# Reading a plant protein's strand face: a nanobody interface, edit by edit

The target is a DUF642 domain-containing protein from a flowering plant, and the binder is a nanobody. The site poses a mixed chemical problem. Its middle is a face of β-strands lined with small, aromatic and other nonpolar side chains, which calls for well-matched greasy groups. Around that face lie loops with acidic residues, a few basic residues, and a proline-rich stretch. A binder must cover the nonpolar middle without leaving charges unanswered at the rim.

In this document, structures and binding effects alike are computational inferences, not observations.

Target sequence: MFFAVAHSVHALRLGNEASISQYVPVKNGSLYSLTFGSSRTCAQDEVLRAPHFGDLPLQTLYSSDGGDTYAWAFRATSNVAKVIFHNIGIHEDPACGPLLDVVAIKELYPPLPTRVKR

Starting nanobody sequence: QVQLVETGGGLVQAGGSLRLSCVASGGDFIPLYAGWFRQAPGKERDFVAGIFWHVDRTYYQDSVKGRFTISRDNAKNTVYLQMNSLKPEDTAVYYCKAAVVNLDNVPDQRAVWGRGTLVTVSS

Computed backbone of the complex, before any changes:
Amino acid sequence: MFFAVAHSVHALRLGNEASISQYVPVKNGSLYSLTFGSSRTCAQDEVLRAPHFGDLPLQTLYSSDGGDTYAWAFRATSNVAKVIFHNIGIHEDPACGPLLDVVAIKELYPPLPTRVKR
Amino acid sequence: QVQLVETGGGLVQAGGSLRLSCVASGGDFIPLYAGWFRQAPGKERDFVAGIFWHVDRTYYQDSVKGRFTISRDNAKNTVYLQMNSLKPEDTAVYYCKAAVVNLDNVPDQRAVWGRGTLVTVSS
Repeated sequence: MFFAVAHSVHALRLGNEASISQYVPVKNGSLYSLTFGSSRTCAQDEVLRAPHFGDLPLQTLYSSDGGDTYAWAFRATSNVAKVIFHNIGIHEDPACGPLLDVVAIKELYPPLPTRVKR
Repeated sequence: QVQLVETGGGLVQAGGSLRLSCVASGGDFIPLYAGWFRQAPGKERDFVAGIFWHVDRTYYQDSVKGRFTISRDNAKNTVYLQMNSLKPEDTAVYYCKAAVVNLDNVPDQRAVWGRGTLVTVSS
């Protein structure tokens, strides 16, 4: 079972072959950031398929450190962005699998141009 | 061609405080993430603290929680590390790492690293 979670705690764990997805309204042509945290729970070979990143081998075992952090910028090409995270693995222990923390998409605004002299 | 410059390192007695700064400059860019790492002699570089630029989210190594605070000043493209209650085991070279978006091209997802600043905590 899957869902995107606001953070703070023990986010969402993706079981074997599990996916979470959401359609997010965006402005076509606008620049956005995608940010999230992720960690592995058991197996050393836990891999998270993430938007724009592809298949991420997760390095950090979940602990009080909070895991690995990811940030990517993208330009929207339509008025909706489909955000999908997927555990591509099949682990013998079904309680294992990537933890996914605080997924956020934020519109980015370029800074104002530097003023011409004076 | 974004560059990171750390300042604020130095010698301090145990129990003291220091504030590190990391200024990002060089061209038009939007920061996405910044963090602090440290490397003690003979050890690998370890994560200390991290902050997302556009989301109110910070991360800390357990050994520094409650003592260190990461923060940012978006107007100055600067990230800070306030280090309180310093201990001799905090002695290390502290490095700033950041990810930024180049406004002319597809964002560079590779880390940009600073030169490092030495923090020495004496007993």

Residues are numbered sequentially along each chain, so nanobody numbers here do not follow antibody schemes.

In the starting model, the binder's Leu32 (CDR1) sits against target Ala71, Trp72 and Ala73, while Phe52 (CDR2) covers target Thr35, Phe36 and Thr69. Binder Arg57 forms a salt bridge with target Asp101, and binder Leu103 (CDR3) rests on target Pro110. This design is the first current lead.

## p.Phe29Gly + p.Leu32Ile

Once p.Phe29Gly + p.Leu32Ile is introduced, the binder becomes a much weaker binder, according to the prediction. The current lead stays in place.

Both edits are in CDR1. Phe29 only grazes target Pro111, whereas Leu32 is buried against Ala71, Trp72 and Ala73. Glycine removes a whole aromatic side chain, and isoleucine keeps the greasiness of leucine but branches differently. The model offers no trustworthy pose for this mutant, so its new contacts cannot be read. A plausible inference is that lost nonpolar surface and altered shape both hurt, but the pair cannot be separated.

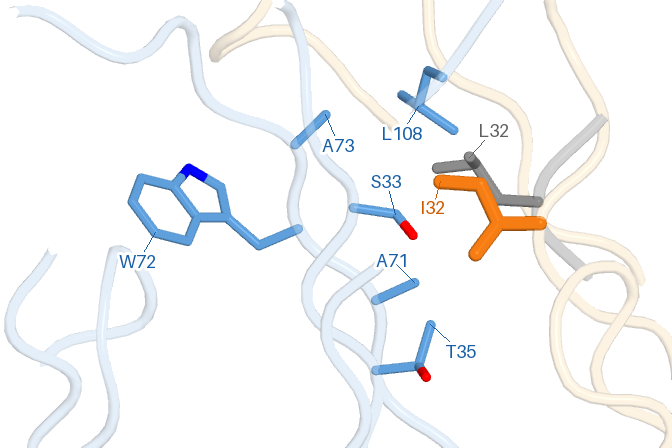
Close-up of p.Leu32Ile, with the old side chain in gray, the new one in orange and target residues, including Ala71, Trp72 and Ala73, in blue. In every panel, a dashed line is a polar contact in that particular model; the text follows the consensus of the predictions, so the two can differ.

## p.Tyr33Phe + p.Leu103Lys

Swapping in p.Tyr33Phe + p.Leu103Lys is predicted to leave the binder a weaker binder of the target. The current lead is unchanged.

Binder Tyr33, in CDR1, lies on target Thr69. Phenylalanine keeps the ring and drops the hydroxyl. In CDR3, Leu103 meets target Pro110, and lysine replaces that nonpolar contact with a positively charged chain. No reliable arrangement emerges for either new residue. The charge placed beside proline may be the costlier change, but that is an inference, since the two edits arrive together.

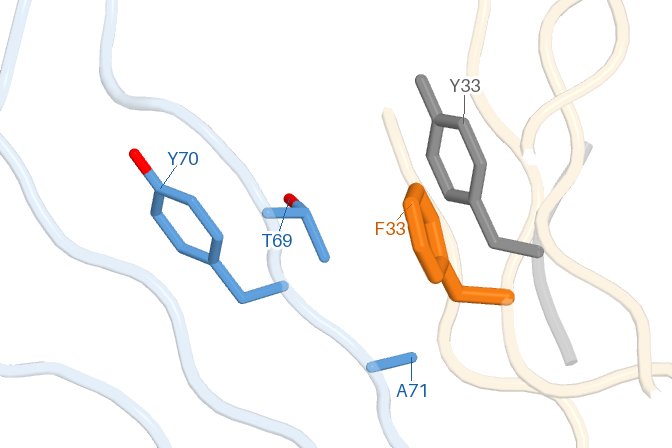
Close-up of p.Tyr33Phe, with target Thr69, Tyr70 and Ala71 drawn.

## p.Leu32Val

For the p.Leu32Val variant, the predicted binding affinity declines sharply. The current lead carries on as before.

This edit stands alone, so the loss belongs to position 32. Leu32 packs against target Ala71, Trp72 and Ala73. Valine is also nonpolar, but it is shorter, and the model cannot place it with confidence. The likely inference is that valine fills less of the space leucine occupies, so being greasy is not enough here.

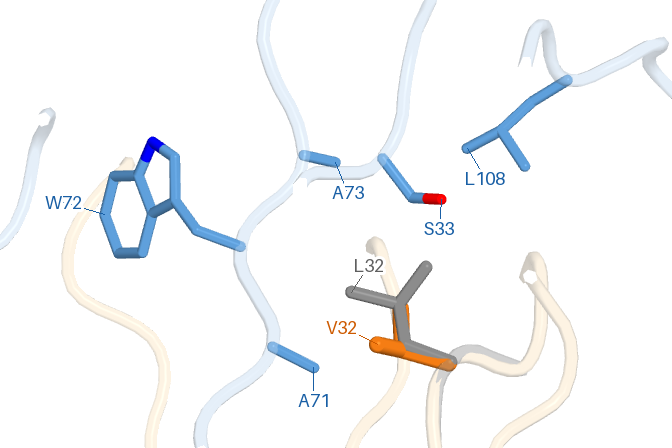
Close-up of p.Leu32Val, laid onto the earlier design's pose, with target Ala71, Trp72 and Ala73 among the residues drawn.

## p.Leu103Val

Once p.Leu103Val is introduced, the binder becomes a tighter binder, by prediction. This mutant is the new current lead.

Leu103 rests on target Pro110 in CDR3. With valine, that packing gives way to a hydrogen bond from the binder's backbone at position 103 to target Arg75. Elsewhere, binder Arg57 adds a salt bridge with target Asp65, binder Gln109 packs on target Ala73, and binder Asp62 no longer sits close to the like-charged Asp65. This is a single edit, so the gain is its own. A smaller nonpolar side chain seems to suit this spot, though the contacts do not prove which change matters.

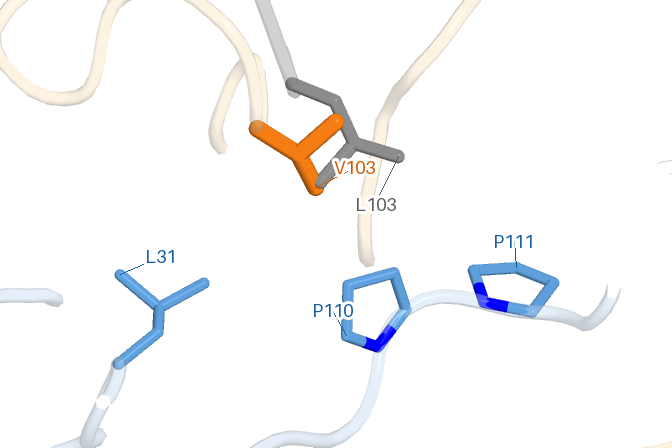
Close-up of p.Leu103Val, with target Leu31, Pro110 and Pro111 drawn.

## p.Phe52Asn + p.Ala99Leu

Swapping in p.Phe52Asn + p.Ala99Leu is predicted to leave the binder a far weaker binder of the target. The current lead keeps its place.

Phe52, in CDR2, covers target Thr35, Phe36 and Thr69. Ala99, in CDR3, has no lasting contact with the target. Asparagine swaps a large aromatic group for a small polar one, while leucine adds bulk at a quiet position. Neither new side chain can be located dependably. Losing the aromatic surface at position 52 is the more natural suspect, but Leu99 may contribute.

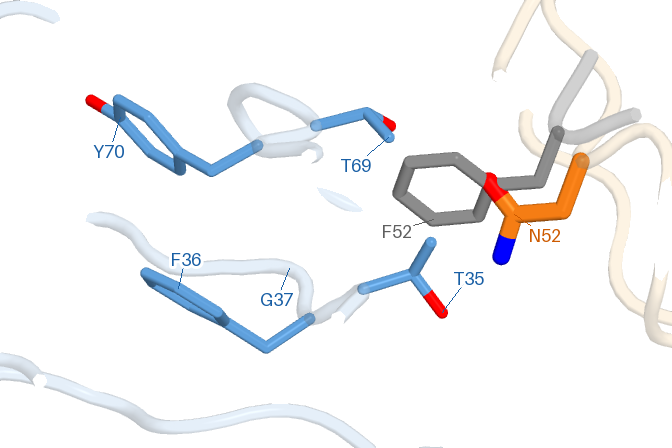
Close-up of p.Phe52Asn, with target Thr35, Phe36 and Thr69 among the residues drawn.

## p.Tyr33Asn + p.Val103Thr

For the p.Tyr33Asn + p.Val103Thr variant, the predicted binding affinity declines steeply. The current lead is retained.

In this lead, binder Tyr33 makes only light contact with target Thr69 and Ala71, and Val103 offers its backbone hydrogen bond to Arg75. Asparagine is smaller and more polar than tyrosine; threonine is close to valine in size but carries a hydroxyl. The model settles on no dependable pose. Both edits make the surface more polar, which probably fits this site poorly, though the blame cannot be divided.

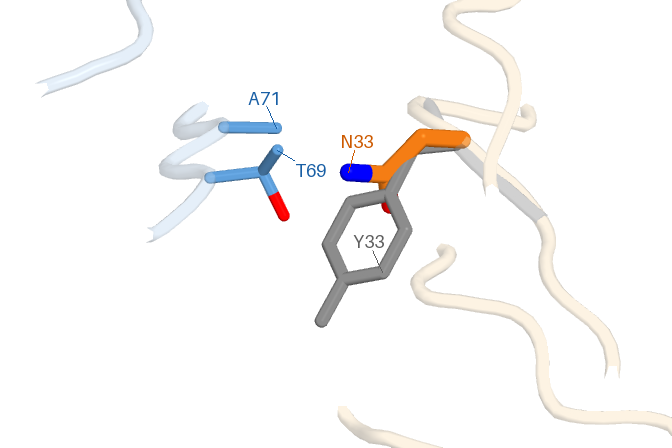
Close-up of p.Tyr33Asn, laid onto the earlier design's pose, with target Thr69 and Ala71 drawn.

## p.Phe52Ile + p.Val55Tyr

Once p.Phe52Ile + p.Val55Tyr is introduced, the binder becomes a weaker binder, as modelled. The current lead does not change.

Here the new contacts are visible. Ile52 still packs on target Thr35 and Thr69 but gives up Phe36. Tyr55, replacing a valine that lightly touches several target residues, packs on Ala104. Meanwhile binder Arg57 loses its salt bridges with both Asp65 and Asp101, and binder Tyr59 leaves Thr69. The lost charge pairing offers a reasonable inference for the decline, but the edits share responsibility.

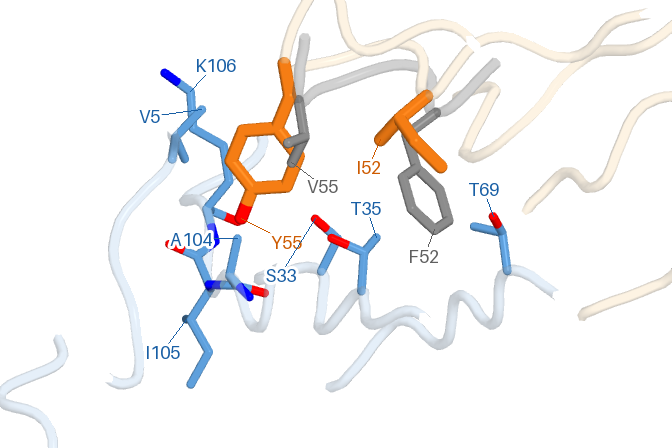
Close-up of p.Phe52Ile + p.Val55Tyr, with target Thr35, Thr69, Ala104 and Lys106 among the residues drawn.

## p.Phe52Gln + p.Arg57Ile

Swapping in p.Phe52Gln + p.Arg57Ile is predicted to leave the binder a weaker binder of the target. The current lead holds.

Gln52 keeps contact with target Thr35 and gains hydrogen bonds to Thr69 and to the backbone of Tyr70. Ile57 still packs on Val102, as Arg57 does, but cannot pair with Asp65 or Asp101. The binder also shifts on the target: Val106 now packs on Ala73, and binder Asp62 comes close to Asp65, negative against negative. Losing arginine's positive charge beside two acids probably outweighs the new hydrogen bonds, though the loss of Phe52 may matter too.

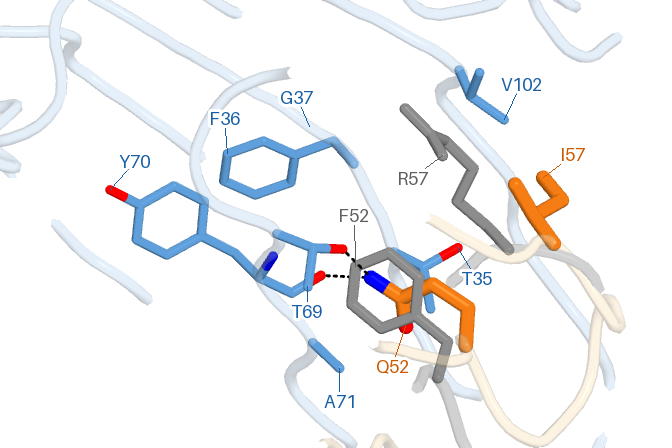
Close-up of p.Phe52Gln + p.Arg57Ile, with target Thr35, Thr69, Tyr70 and Val102 among the residues drawn.

## p.Tyr33Asp + p.Arg57Glu

For the p.Tyr33Asp + p.Arg57Glu variant, the predicted binding affinity drops by a large margin. The current lead remains.

Tyr33 lightly touches target Thr69 and Ala71, while Arg57 pairs with Asp65 and Asp101. Both edits introduce a negative charge, and glutamate reverses the charge that answers those acids. No believable pose results. Repulsion between Glu57 and the target's aspartates is a straightforward inference, but Asp33 could also do harm.

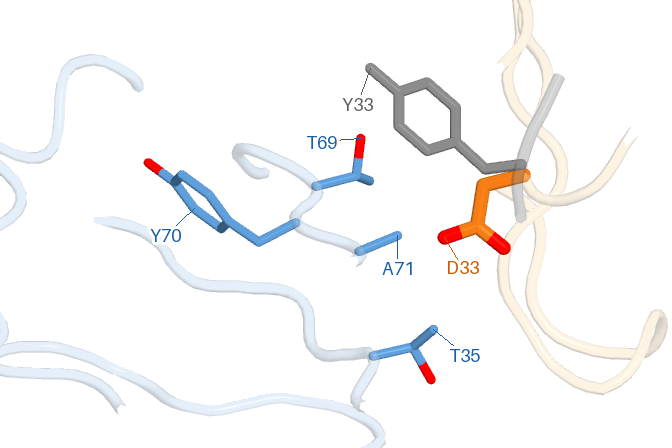
Close-up of p.Tyr33Asp, laid onto the earlier design's pose, with target Thr35, Thr69, Tyr70 and Ala71 drawn.

## p.Pro31Ile + p.Val103Ile

Once p.Pro31Ile + p.Val103Ile is introduced, the binder becomes neither a tighter nor a weaker binder, as far as the prediction can tell. The current lead is kept.

Position 31, in CDR1, has no steady target contact before or after. Ile103 trades the backbone hydrogen bond to Arg75 for packing on Pro110 and Pro111. Elsewhere, binder Val55 packs on Ala104, and Asp62 gains a backbone hydrogen bond to Asp65 but also brings like charges together. Arg57 loses its salt bridge with Asp65. These gains and losses may roughly cancel.

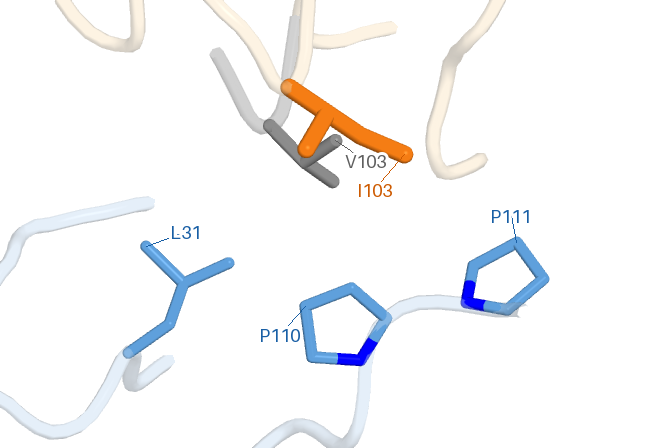
Close-up of p.Val103Ile, with target Leu31, Pro110 and Pro111 drawn.

## p.Leu32Phe + p.Val106Ile

Swapping in p.Leu32Phe + p.Val106Ile is predicted to leave the binder a much weaker binder of the target. The current lead stands.

Leu32 packs on target Ala71, Trp72 and Ala73, and Val106, in CDR3, packs on Leu31 and Phe74. Both replacements stay nonpolar but are larger. The model cannot settle the new side chains. The inference is that there is little room for extra bulk, without knowing which edit costs more.

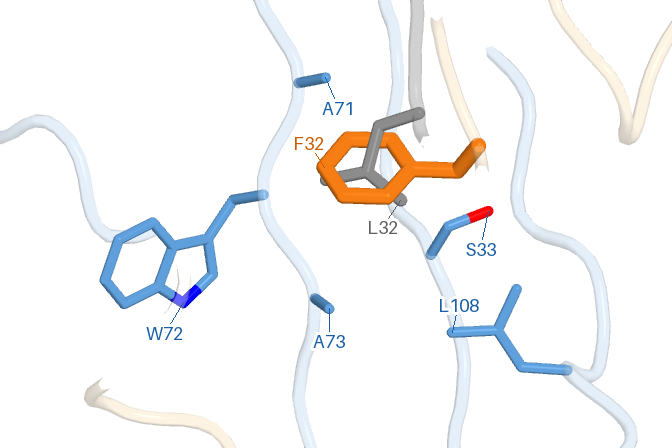
Close-up of p.Leu32Phe, with target Ala71, Trp72 and Ala73 among the residues drawn.

## p.Phe52Tyr + p.Arg57His

For the p.Phe52Tyr + p.Arg57His variant, the predicted binding affinity declines greatly. The current lead is untouched.

Tyr52 packs on target Thr35, Thr69 and Val102, but no longer on Phe36. His57 keeps the contact with Val102 and loses the salt bridges with Asp65 and Asp101; binder Tyr59 also leaves Thr69. Histidine is mostly uncharged near neutral pH, so it is probably a poor stand-in for arginine here. The added hydroxyl at position 52 may share the cost.

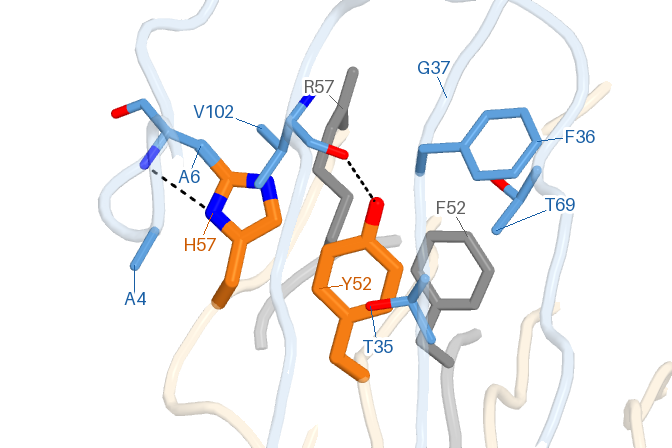
Close-up of p.Phe52Tyr + p.Arg57His, with target Thr35, Phe36, Thr69 and Val102 among the residues drawn.

## p.Tyr33Gln + p.Phe52Asn

Once p.Tyr33Gln + p.Phe52Asn is introduced, the binder becomes a far weaker binder, by prediction. The current lead goes forward unaltered.

Two neighboring aromatic contacts become polar at once: Tyr33 near Thr69 and Ala71, and Phe52 over Thr35, Phe36 and Thr69. The new contacts cannot be assigned with any confidence. Replacing nonpolar surface with amide groups is the likely problem, with the share of each edit unresolved.

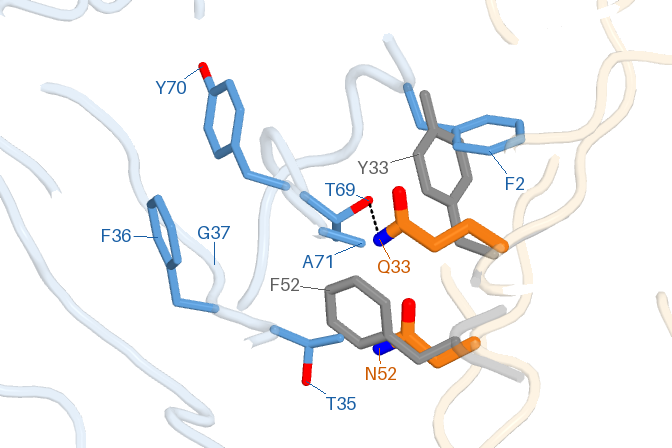
Close-up of p.Tyr33Gln + p.Phe52Asn, with target Thr35, Phe36, Thr69 and Ala71 among the residues drawn.

## p.Tyr33Leu + p.Ala99Gln

Swapping in p.Tyr33Leu + p.Ala99Gln is predicted to leave the binder a stronger binder of the target. This mutant becomes the current lead.

Leu33 packs on target Thr69, where Tyr33 makes only light contact. Gln99, replacing an alanine without steady contacts, packs on Ala71 and hydrogen-bonds to its backbone through the side chain. There are costs: Arg57 loses its salt bridge with Asp65, and binder Asp62 again lies near that like-charged residue. The new contacts on the strand face probably more than repay this, but the two edits cannot be credited separately.

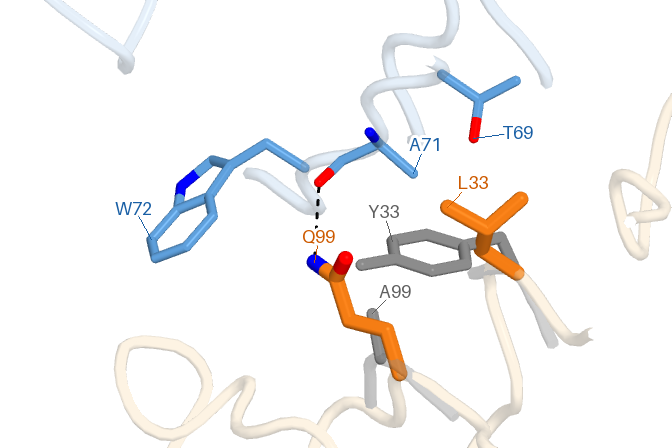
Close-up of p.Tyr33Leu + p.Ala99Gln, with target Thr69, Ala71 and Trp72 drawn.

## p.Ala98Phe + p.Pro107Asp

For the p.Ala98Phe + p.Pro107Asp variant, the predicted binding affinity improves. This mutant takes over as the current lead.

Neither new CDR3 residue holds a steady target contact; Pro107 itself only brushes Trp72. The changes appear elsewhere. Binder Tyr59 packs on Gly37 and hydrogen-bonds to Asp101, Tyr60 forms a backbone-to-backbone hydrogen bond with Asp65, and Asp62 no longer crowds Asp65. Gln99 loses its hydrogen bond to Ala71. Any benefit is therefore probably indirect, and the contacts do not show how these edits produce it.

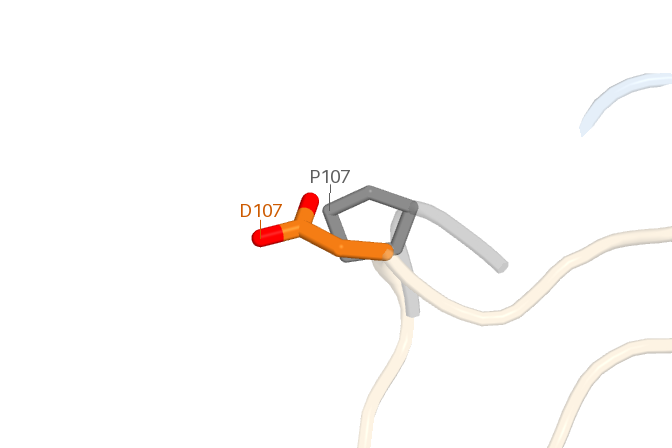
Close-up of p.Pro107Asp, with no target residue close enough to be drawn.

## The overall best design

The overall best is this current lead, which carries p.Tyr33Leu + p.Ala98Phe + p.Ala99Gln + p.Leu103Val + p.Pro107Asp relative to the start. It is predicted to bind far better than the starting design. In its model, Arg57 pairs with both Asp65 and Asp101, and Val103 packs on Pro110 and Pro111.

Final nanobody sequence: QVQLVETGGGLVQAGGSLRLSCVASGGDFIPLLAGWFRQAPGKERDFVAGIFWHVDRTYYQDSVKGRFTISRDNAKNTVYLQMNSLKPEDTAVYYCKFQVVNVDNVDDQRAVWGRGTLVTVSS

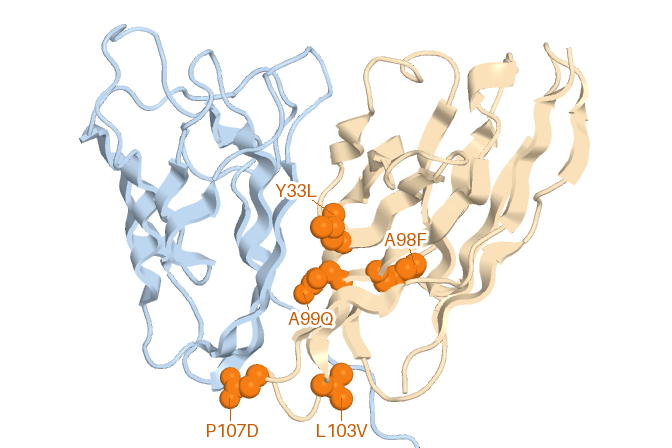
The whole final complex, with the target in pale blue, the binder in pale orange, and the side chains that differ from the start as orange spheres.

## What this target wants from a binder

The predictions favor a nonpolar core of well-judged size. At position 32, leucine against Ala71, Trp72 and Ala73 is the clearest requirement: valine alone is costly, and isoleucine and phenylalanine also fail, though in company. At position 52, phenylalanine over Thr35, Phe36 and Thr69 outperforms every substitute tried, polar or not, always with a second edit present.

At position 33, leucine is favored alongside Gln99. Asparagine, aspartate and glutamine all appear in weaker mutants, as does phenylalanine when paired with Lys103. At position 103, a modest nonpolar side chain works best: valine helps alone, isoleucine roughly matches it, and lysine and threonine occur only in losing pairs.

At the rim, position 57 wants arginine's positive charge facing Asp65 and Asp101. Isoleucine, histidine and glutamate all accompany losses, although never alone. Avoid adding negative charge near those acids, polar groups over the nonpolar middle, and extra bulk beside Leu32. Finally, positions 98 and 107 are a reminder that edits without direct contact can still matter in the predictions, for reasons the interface does not reveal.